Biochemist: An arginine projects from a helix of our target, the probable [Fe-S]-dependent transcriptional repressor of Klebsiella pneumoniae subsp. pneumoniae, toward a 78-residue minibinder.

The target reads: MASLMEVRDMLALQGRMEAKQLSARLQTPQPLIDAMLERMEAMGKVVRISETSEGCLSGSCKSCPEGKAACRQEWWALR

The starting binder reads: SNNLDKISPRLRKKIVKELVEFFKEEKREAKKNGEELGIEADDKAVEFIQKKYGGQVSDYLVYKLLNEADDIFKAEDN

Predicted complex (target, then binder):
């Protein structure tokens, strides 16, 4: 199981990451990564960054209703 | 099968109480060093619970219990 310090260190090294990227890199189920990130957010140690992907809006996802929903990305970074 | 995401209300309350006391002790130690509580205290708390209750609670549930305990700890520490 990954620790909060390992999540912090990964974010420090990479800058910002999606929860699924953290899940893959730390070999930890994403629901657990989500809980860890939410805990760190409550402590003020990370920030949640929500963005609409520019590539998805201007690319192949632009013409697909499901693509619009999938184009919302959520990143995490150290505060 | 393992029901690690569900625990009895009695066990939940017991673990939450223990986590509140854990954070009180960690705060006292941090104050001695001129520091605030950080994520290291949470990692220690997770390790403590996993050692004592690892077969009875999931890692996911531990983070839920940490949040509950922290709310109580902050209310009592004020």
């Amino acid at each position: 199981m990954a620790s909060l310090m390992e999540v912090r260190d990964m974010l420090a090294l990479q800058g910002r990451m999606e929860a699924k990227q953290l899940s893959a890199r730390l070999q930890t189920p994403q629901p657990l990564i989500d809980a860890m990130l939410e805990r760190m957010e409550a402590m003020g140690k990370v920030v949640r960054i929500s963005e609409t992907s520019e590539g998805c809006l201007s690319g192949s996802c632009k013409s697909c209703p499901e693509g619009k929903a999938a184009c919302r990305q959520e990143w995490w970074a150290l505060r | 099968s393992n029901n690690l995401d569900k625990i009895s209300p009695r066990l939940r309350k017991k673990i939450v109480k223990e986590l509140v006391e854990f954070f009180k002790e960690e705060k006292r130690e941090a104050k001695k060093n001129g520091e605030e509580l950080g994520i290291e205290a949470d990692d220690k708390a997770v390790e403590f619970i996993q050692k004592k209750y690892g077969g009875q609670v999931s890692d996911y549930l531990v983070y839920k219990l940490l949040n509950e305990a922290d709310d109580i700890f902050k209310a009592e520490d004020n």

How do they meet?

Structural biologist: Binder helix 2 lies against target L4, M5, R8 and M43, and helix 3 against target L32, A35 and M36. Both reach that arginine, R39. Every structure and outcome here is a computed prediction, not a laboratory measurement.

Biochemist: With the start as our incumbent, the design to beat, what does D70H+D71K do?

Structural biologist: It gives a slight predicted loss, so the start stays. On helix 3, H70 replaces the salt bridge to target R39 with a hydrogen bond, while position 71 makes no lasting contact either way. Removing negative charge near an arginine may be the cost.

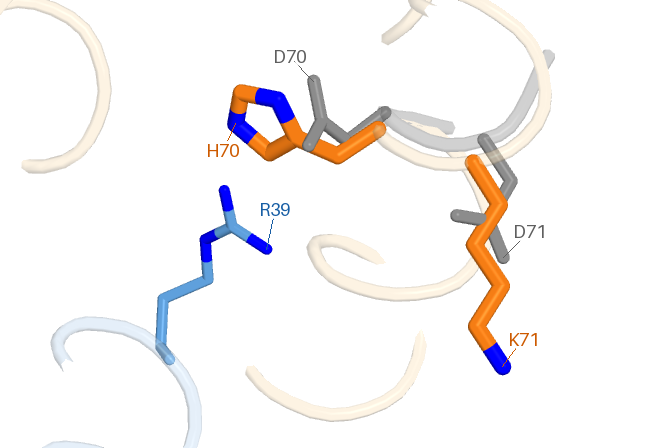
D70H+D71K beside target R39, with old side chains in gray, new ones in orange and target residues in blue. Throughout, dashed lines are the polar contacts of just the one model drawn; the description keeps to bonds found in a majority of the models.

Biochemist: What about Y60A, on the same helix?

Structural biologist: That variant is predicted to bind more tightly and becomes the incumbent. The tyrosine rests on target A35; the alanine meets target L32 instead, and binder Y63 takes over the contact with A35. I infer that a small residue lets the helix settle more snugly.

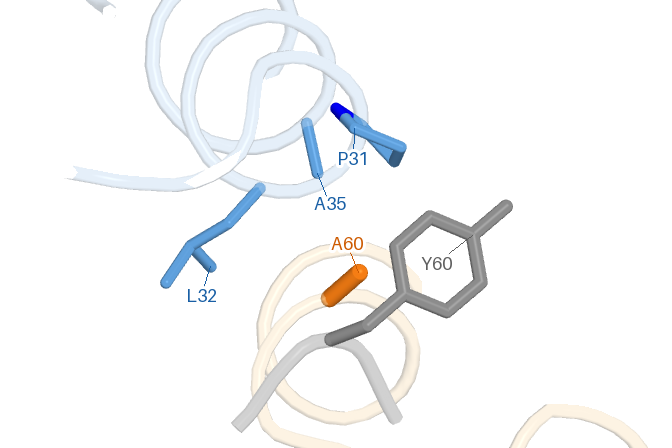
Y60A with target P31, L32 and A35.

Biochemist: How does Q50Y+D59M fare?

Structural biologist: The predicted effect is slightly negative, and the pair is dropped. On helix 2, Q50 grazes target M1, whereas Y50 has no consistent partner. On helix 3, M59 touches target M1 and L32, as the aspartate does. These contacts don't reveal which change is responsible.

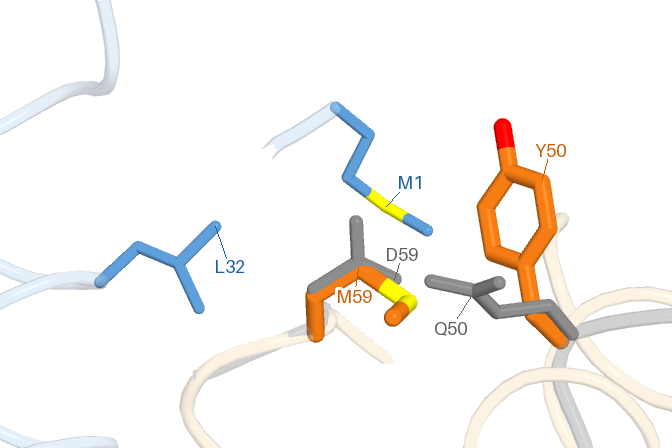
Q50Y+D59M with target M1 and L32.

Biochemist: And Q50M by itself?

Structural biologist: Predicted binding is about level, so Q50 stays. The faint touch on target M1 goes. Elsewhere, binder I39 leaves target K45, and binder E40 loses both target M5 and its salt bridge with target R8, which suggests that these contacts contribute little.

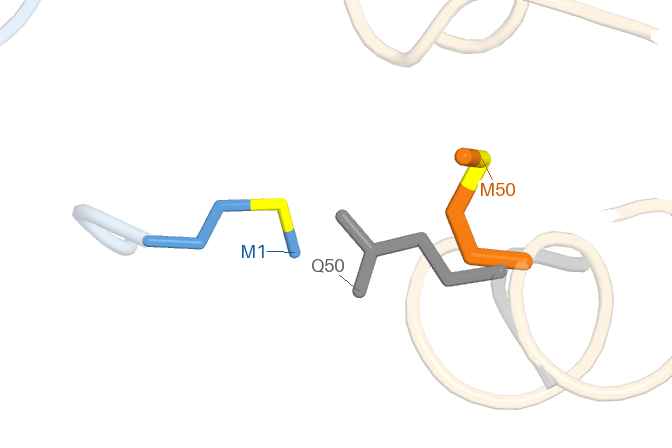
Q50M near target M1.

Biochemist: What comes of I39Y+D70E?

Structural biologist: A predicted loss, so neither is kept. Binder I39, on helix 2, sits among target L4, M5, R8, M43 and K45. The tyrosine reaches target M40 but gives up M5 and M43; binder E40 also loses target M5 and R8, and binder D43 loses target S3. E70 keeps the salt bridge to target R39 without lying against it. The ring may be too bulky, though its effect isn't isolated.

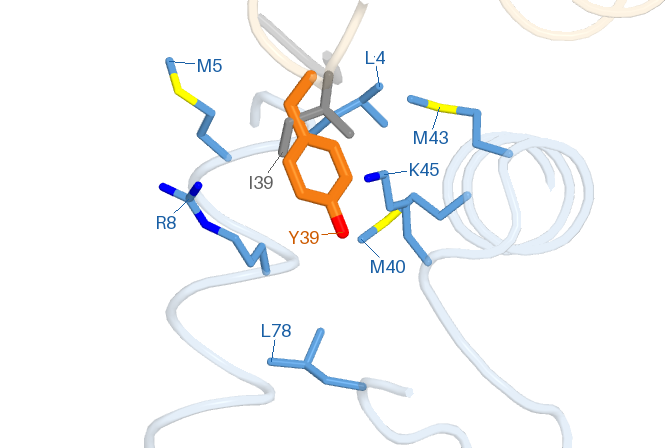
I39Y among target L4, M5, R8, M40, M43, K45 and L78.

Biochemist: What about K6N+I39L?

Structural biologist: This is expected to enhance affinity slightly, and both changes carry forward. Binder position 6 is in a loop and doesn't engage the target. The leucine trades target M5 for M40 while retaining M43, so it may fit this hydrophobic patch better, even though binder E40 loses its salt bridge to target R8.

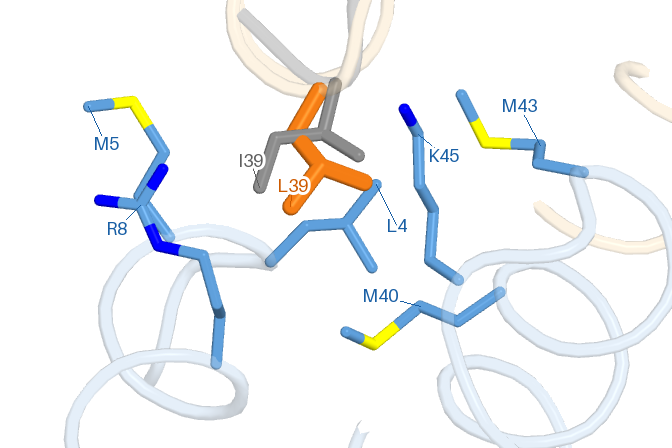
I39L among target L4, M5, R8, M40, M43 and K45.

Biochemist: How does E47R+D59M compare?

Structural biologist: It brings a slight predicted gain and is the new incumbent. Position 47, on helix 2, has no regular partner before or after. M59 keeps target L32 and lets go of M1. Methionine is a natural neighbour for leucine, but it also features in the slight loss alongside Q50Y, so I can't credit it alone.

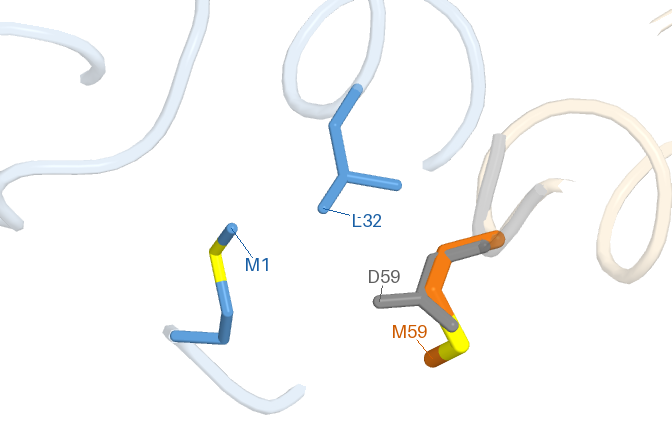
D59M beside target M1 and L32.

Biochemist: What happens with Y63E+L66D?

Structural biologist: The variant is predicted to bind far more weakly and is set aside. On helix 3, Y63 spans target L4, L32, A35, M36 and R39, while L66 leans on that same arginine. With both changes, the binder can't be placed reliably, so new contacts are unknown. Plausibly, carboxylates are poor cover for a largely nonpolar surface, since they must shed water to sit there.

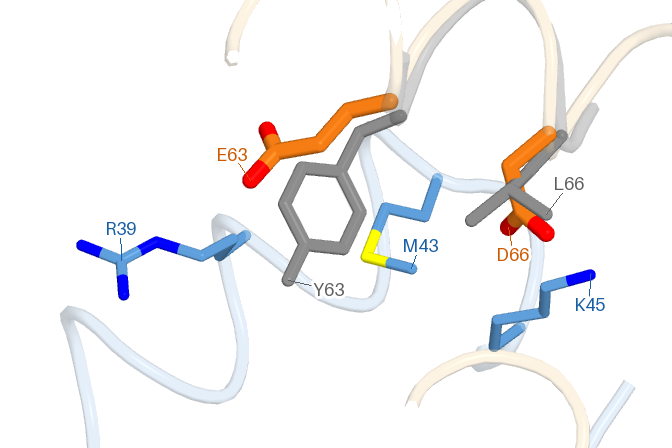
Y63E+L66D, with the old binder superimposed on the new pose and target R39, M43 and K45 drawn.

Biochemist: And L39W+A60W?

Structural biologist: The predicted loss is large, and the incumbent stands. W39 retains target R8, M40 and K45 but loses L4 and M43, while W60 still touches target L32. Binder D42 slips off target M43, and binder D43 loses its hydrogen bond to the backbone of target M5. A new salt bridge from binder K64 to target E38 doesn't compensate. One or both tryptophans probably crowd the interface.

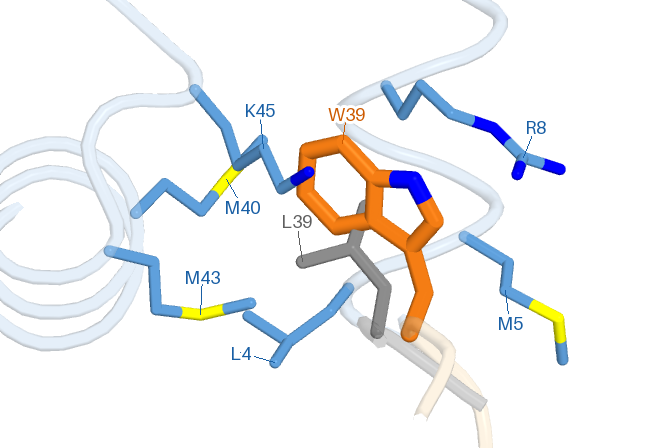
L39W among target L4, M5, R8, M40, M43 and K45.

Biochemist: What does D43I+N67Y do?

Structural biologist: It is expected to reduce affinity sharply, so it goes no further. On helix 2, D43 nestles against target S3 and L4 and hydrogen-bonds to the backbone of L4 and M5. Isoleucine's side chain can't make those bonds and merely touches M5. On helix 3, Y67 abandons the asparagine's hydrogen bond to target R39 for contact with target E38 and A42, whose backbone now bonds to binder K74. Losing either polar anchor could explain the result.

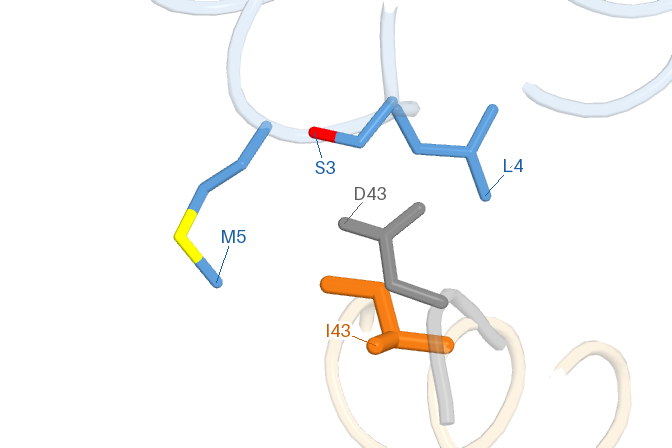
D43I with target S3, L4 and M5.

Biochemist: How about L66Y alone?

Structural biologist: Its predicted effect is strongly negative, so L66 remains. Both side chains lie against target R39, but with tyrosine, binder D70 no longer rests on that arginine. Target M5 also loses its contact with binder E40 and its backbone hydrogen bond with binder D43. New contacts, including a salt bridge from binder E36 to target K45, suggest that the larger ring shifts the whole binder.

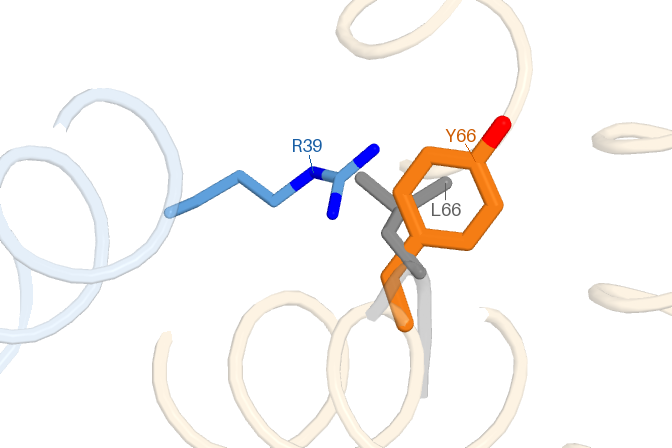
L66Y beside target R39.

Biochemist: Where does Y63I+N67D land?

Structural biologist: Predicted affinity is essentially unchanged, and the incumbent holds. I63 keeps target L4, A35, M36 and R39, missing only L32. D67 turns the hydrogen bond with target R39 into a salt bridge, and binder K64 reaches target A35. A smaller hydrophobic residue may suffice at 63, or the changes may offset each other.

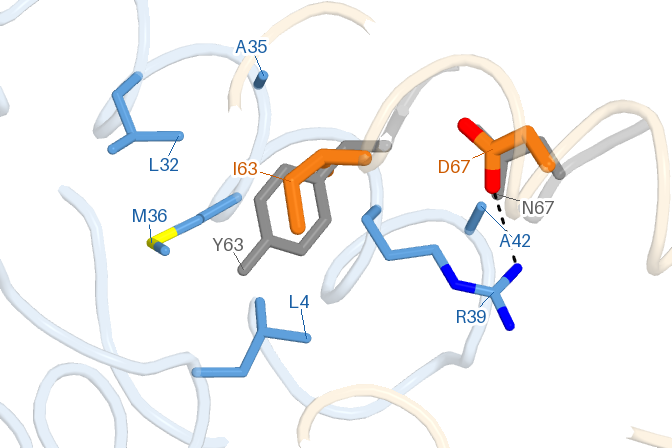
Y63I+N67D with target L4, L32, A35, M36, R39 and A42.

Biochemist: What of N3S+D70E?

Structural biologist: The predicted effect is neutral, and neither is adopted. Binder position 3, in a loop, forms no persistent contact with either residue. E70 both rests on target R39 and pairs with its charge, just as D70 does, so the longer acid seems tolerable in this setting.

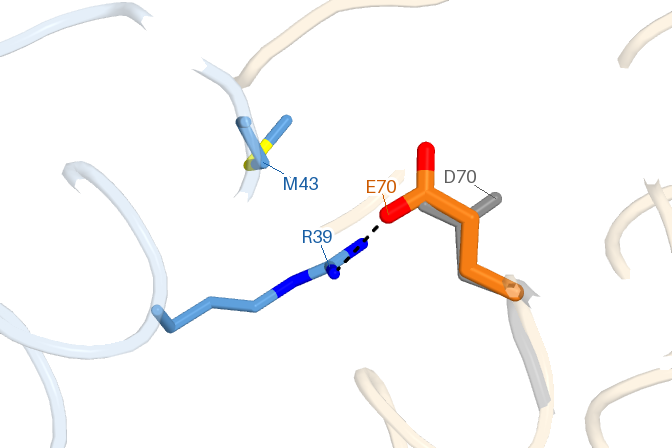
D70E with target R39 and M43.

Biochemist: And E18D+R47S?

Structural biologist: There is no appreciable predicted gain or loss, so the incumbent continues. Neither position 18 on helix 1 nor position 47 on helix 2 holds on to the target, before or after, which fits the flat result.

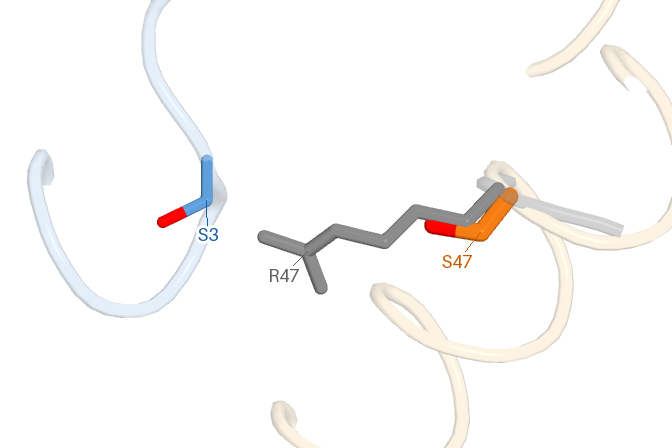
R47S with target S3.

Biochemist: What does F23Y+F48M bring?

Structural biologist: A predicted gain, and both changes join the incumbent. On helix 1, F23 only brushes target R39, whereas tyrosine, with its added hydroxyl, hydrogen-bonds to it. Position 48, on helix 2, has no sustained target contact in either form. The new bond is the likelier cause, though M48 could act within the binder's own fold.

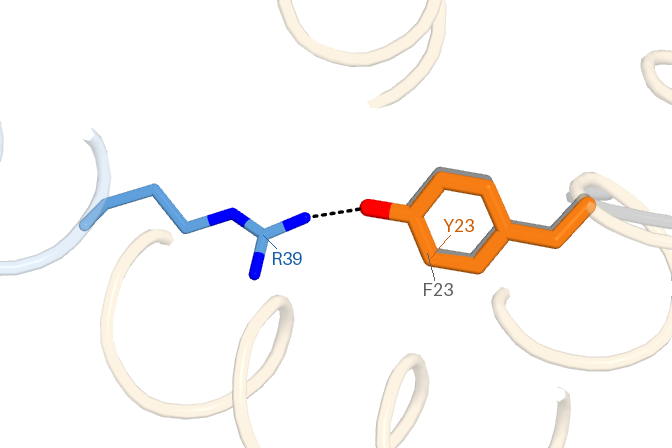
F23Y beside target R39.

Biochemist: How does E40Y+N67D do?

Structural biologist: It is predicted to bind about as tightly as the incumbent, which stays. On helix 2, Y40 touches target M5 as the glutamate does. D67 again forms a salt bridge with target R39 in place of a hydrogen bond, and binder K64 pairs with target E38. Extra salt bridges needn't pay, perhaps because water already serves those charges well.

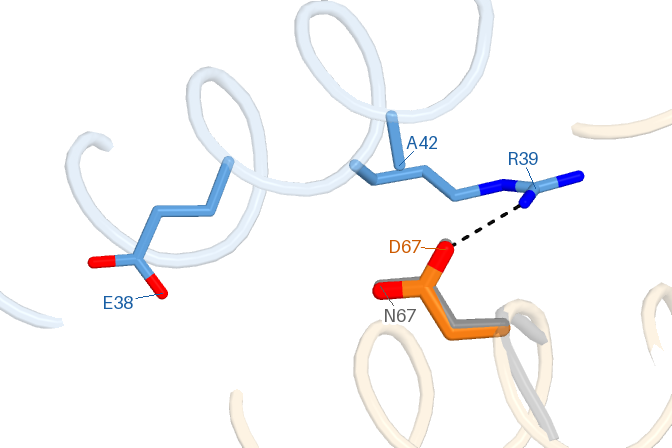
N67D with target E38, R39 and A42.

Biochemist: What about D42Q+N67I?

Structural biologist: That pair gives a large predicted loss and is discarded. On helix 2, Q42 still touches target L4 and M43, but the salt bridge to target R39 becomes a hydrogen bond. I67 lies against target R39 and A42 without the asparagine's hydrogen bond. Binder Y23 also loses its bond to the arginine, and binder D70 its close packing there. Together, the changes appear to unravel the polar network around that charge.

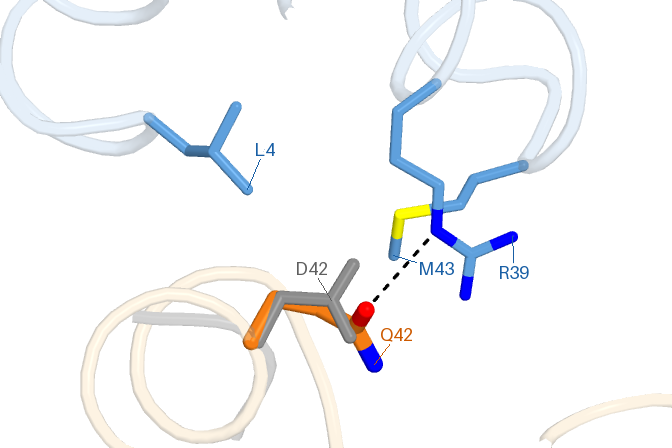
D42Q with target L4, R39 and M43.

Biochemist: And M59A+D70E?

Structural biologist: The variant is predicted to bind more weakly, so both changes are left behind. A59 still meets target L32, though with less side chain to offer. E70 keeps its salt bridge but stops resting on target R39, and binder Y23 and Y63 lose that arginine too. Since D70E is neutral alongside N3S, I suspect the alanine or the combination, but the incumbent has also changed since that comparison.

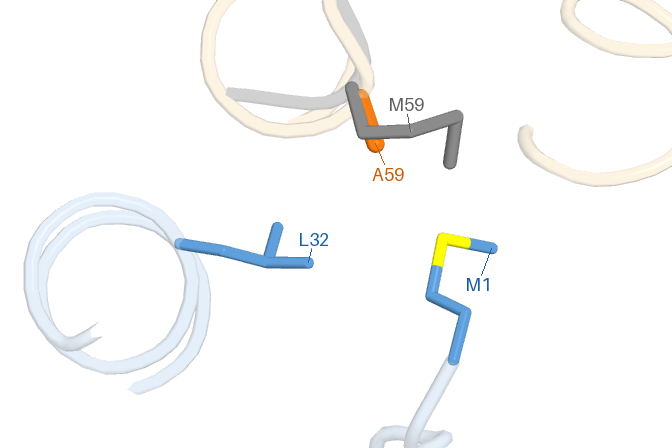
M59A beside target M1 and L32.

Biochemist: Which design comes out best overall?

Structural biologist: The incumbent carrying K6N+F23Y+I39L+E47R+F48M+D59M+Y60A. It is predicted to bind far more tightly than the start, and its interface is modelled with confidence.

Its sequence is: SNNLDNISPRLRKKIVKELVEFYKEEKREAKKNGEELGLEADDKAVRMIQKKYGGQVSMALVYKLLNEADDIFKAEDN

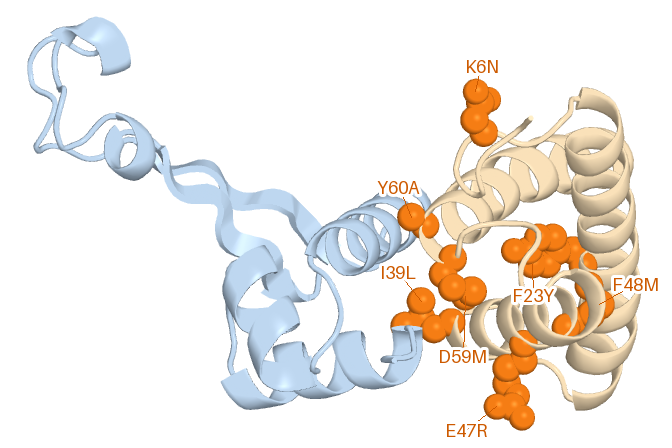
The whole final complex, with the target in pale blue, the binder in pale orange and side chains that differ from the start as orange spheres.

Biochemist: So what does this target want from a binder?

Structural biologist: The predictions favor surrounding target R39 with complementary groups: acids at binder positions 42 and 70, hydrogen-bonding partners such as Y23 and N67, and leucine at 66 alongside. They also favor an aspartate at binder position 43, where it can bond to the backbone of target L4 and M5.

For the nonpolar surface, they favor side chains of matching size. Leucine at binder position 39 fits among target L4, M40 and M43. Tyrosine at 63, or possibly isoleucine, covers target L4, A35 and M36. Beside target L32, the preferred arrangement is a small alanine at 60 with methionine at 59.

They argue against large aromatics at binder positions 39, 60 and 66, against acids at 63 and 66 together, and against pairing a nonpolar or aromatic residue at 67 with the loss of binder D42 or D43. The evidence is cleanest for Y60A and L66Y, since most other changes come in pairs. In both, the predictions prefer the smaller side chain, apparently because it leaves room for other binder residues to make their contacts.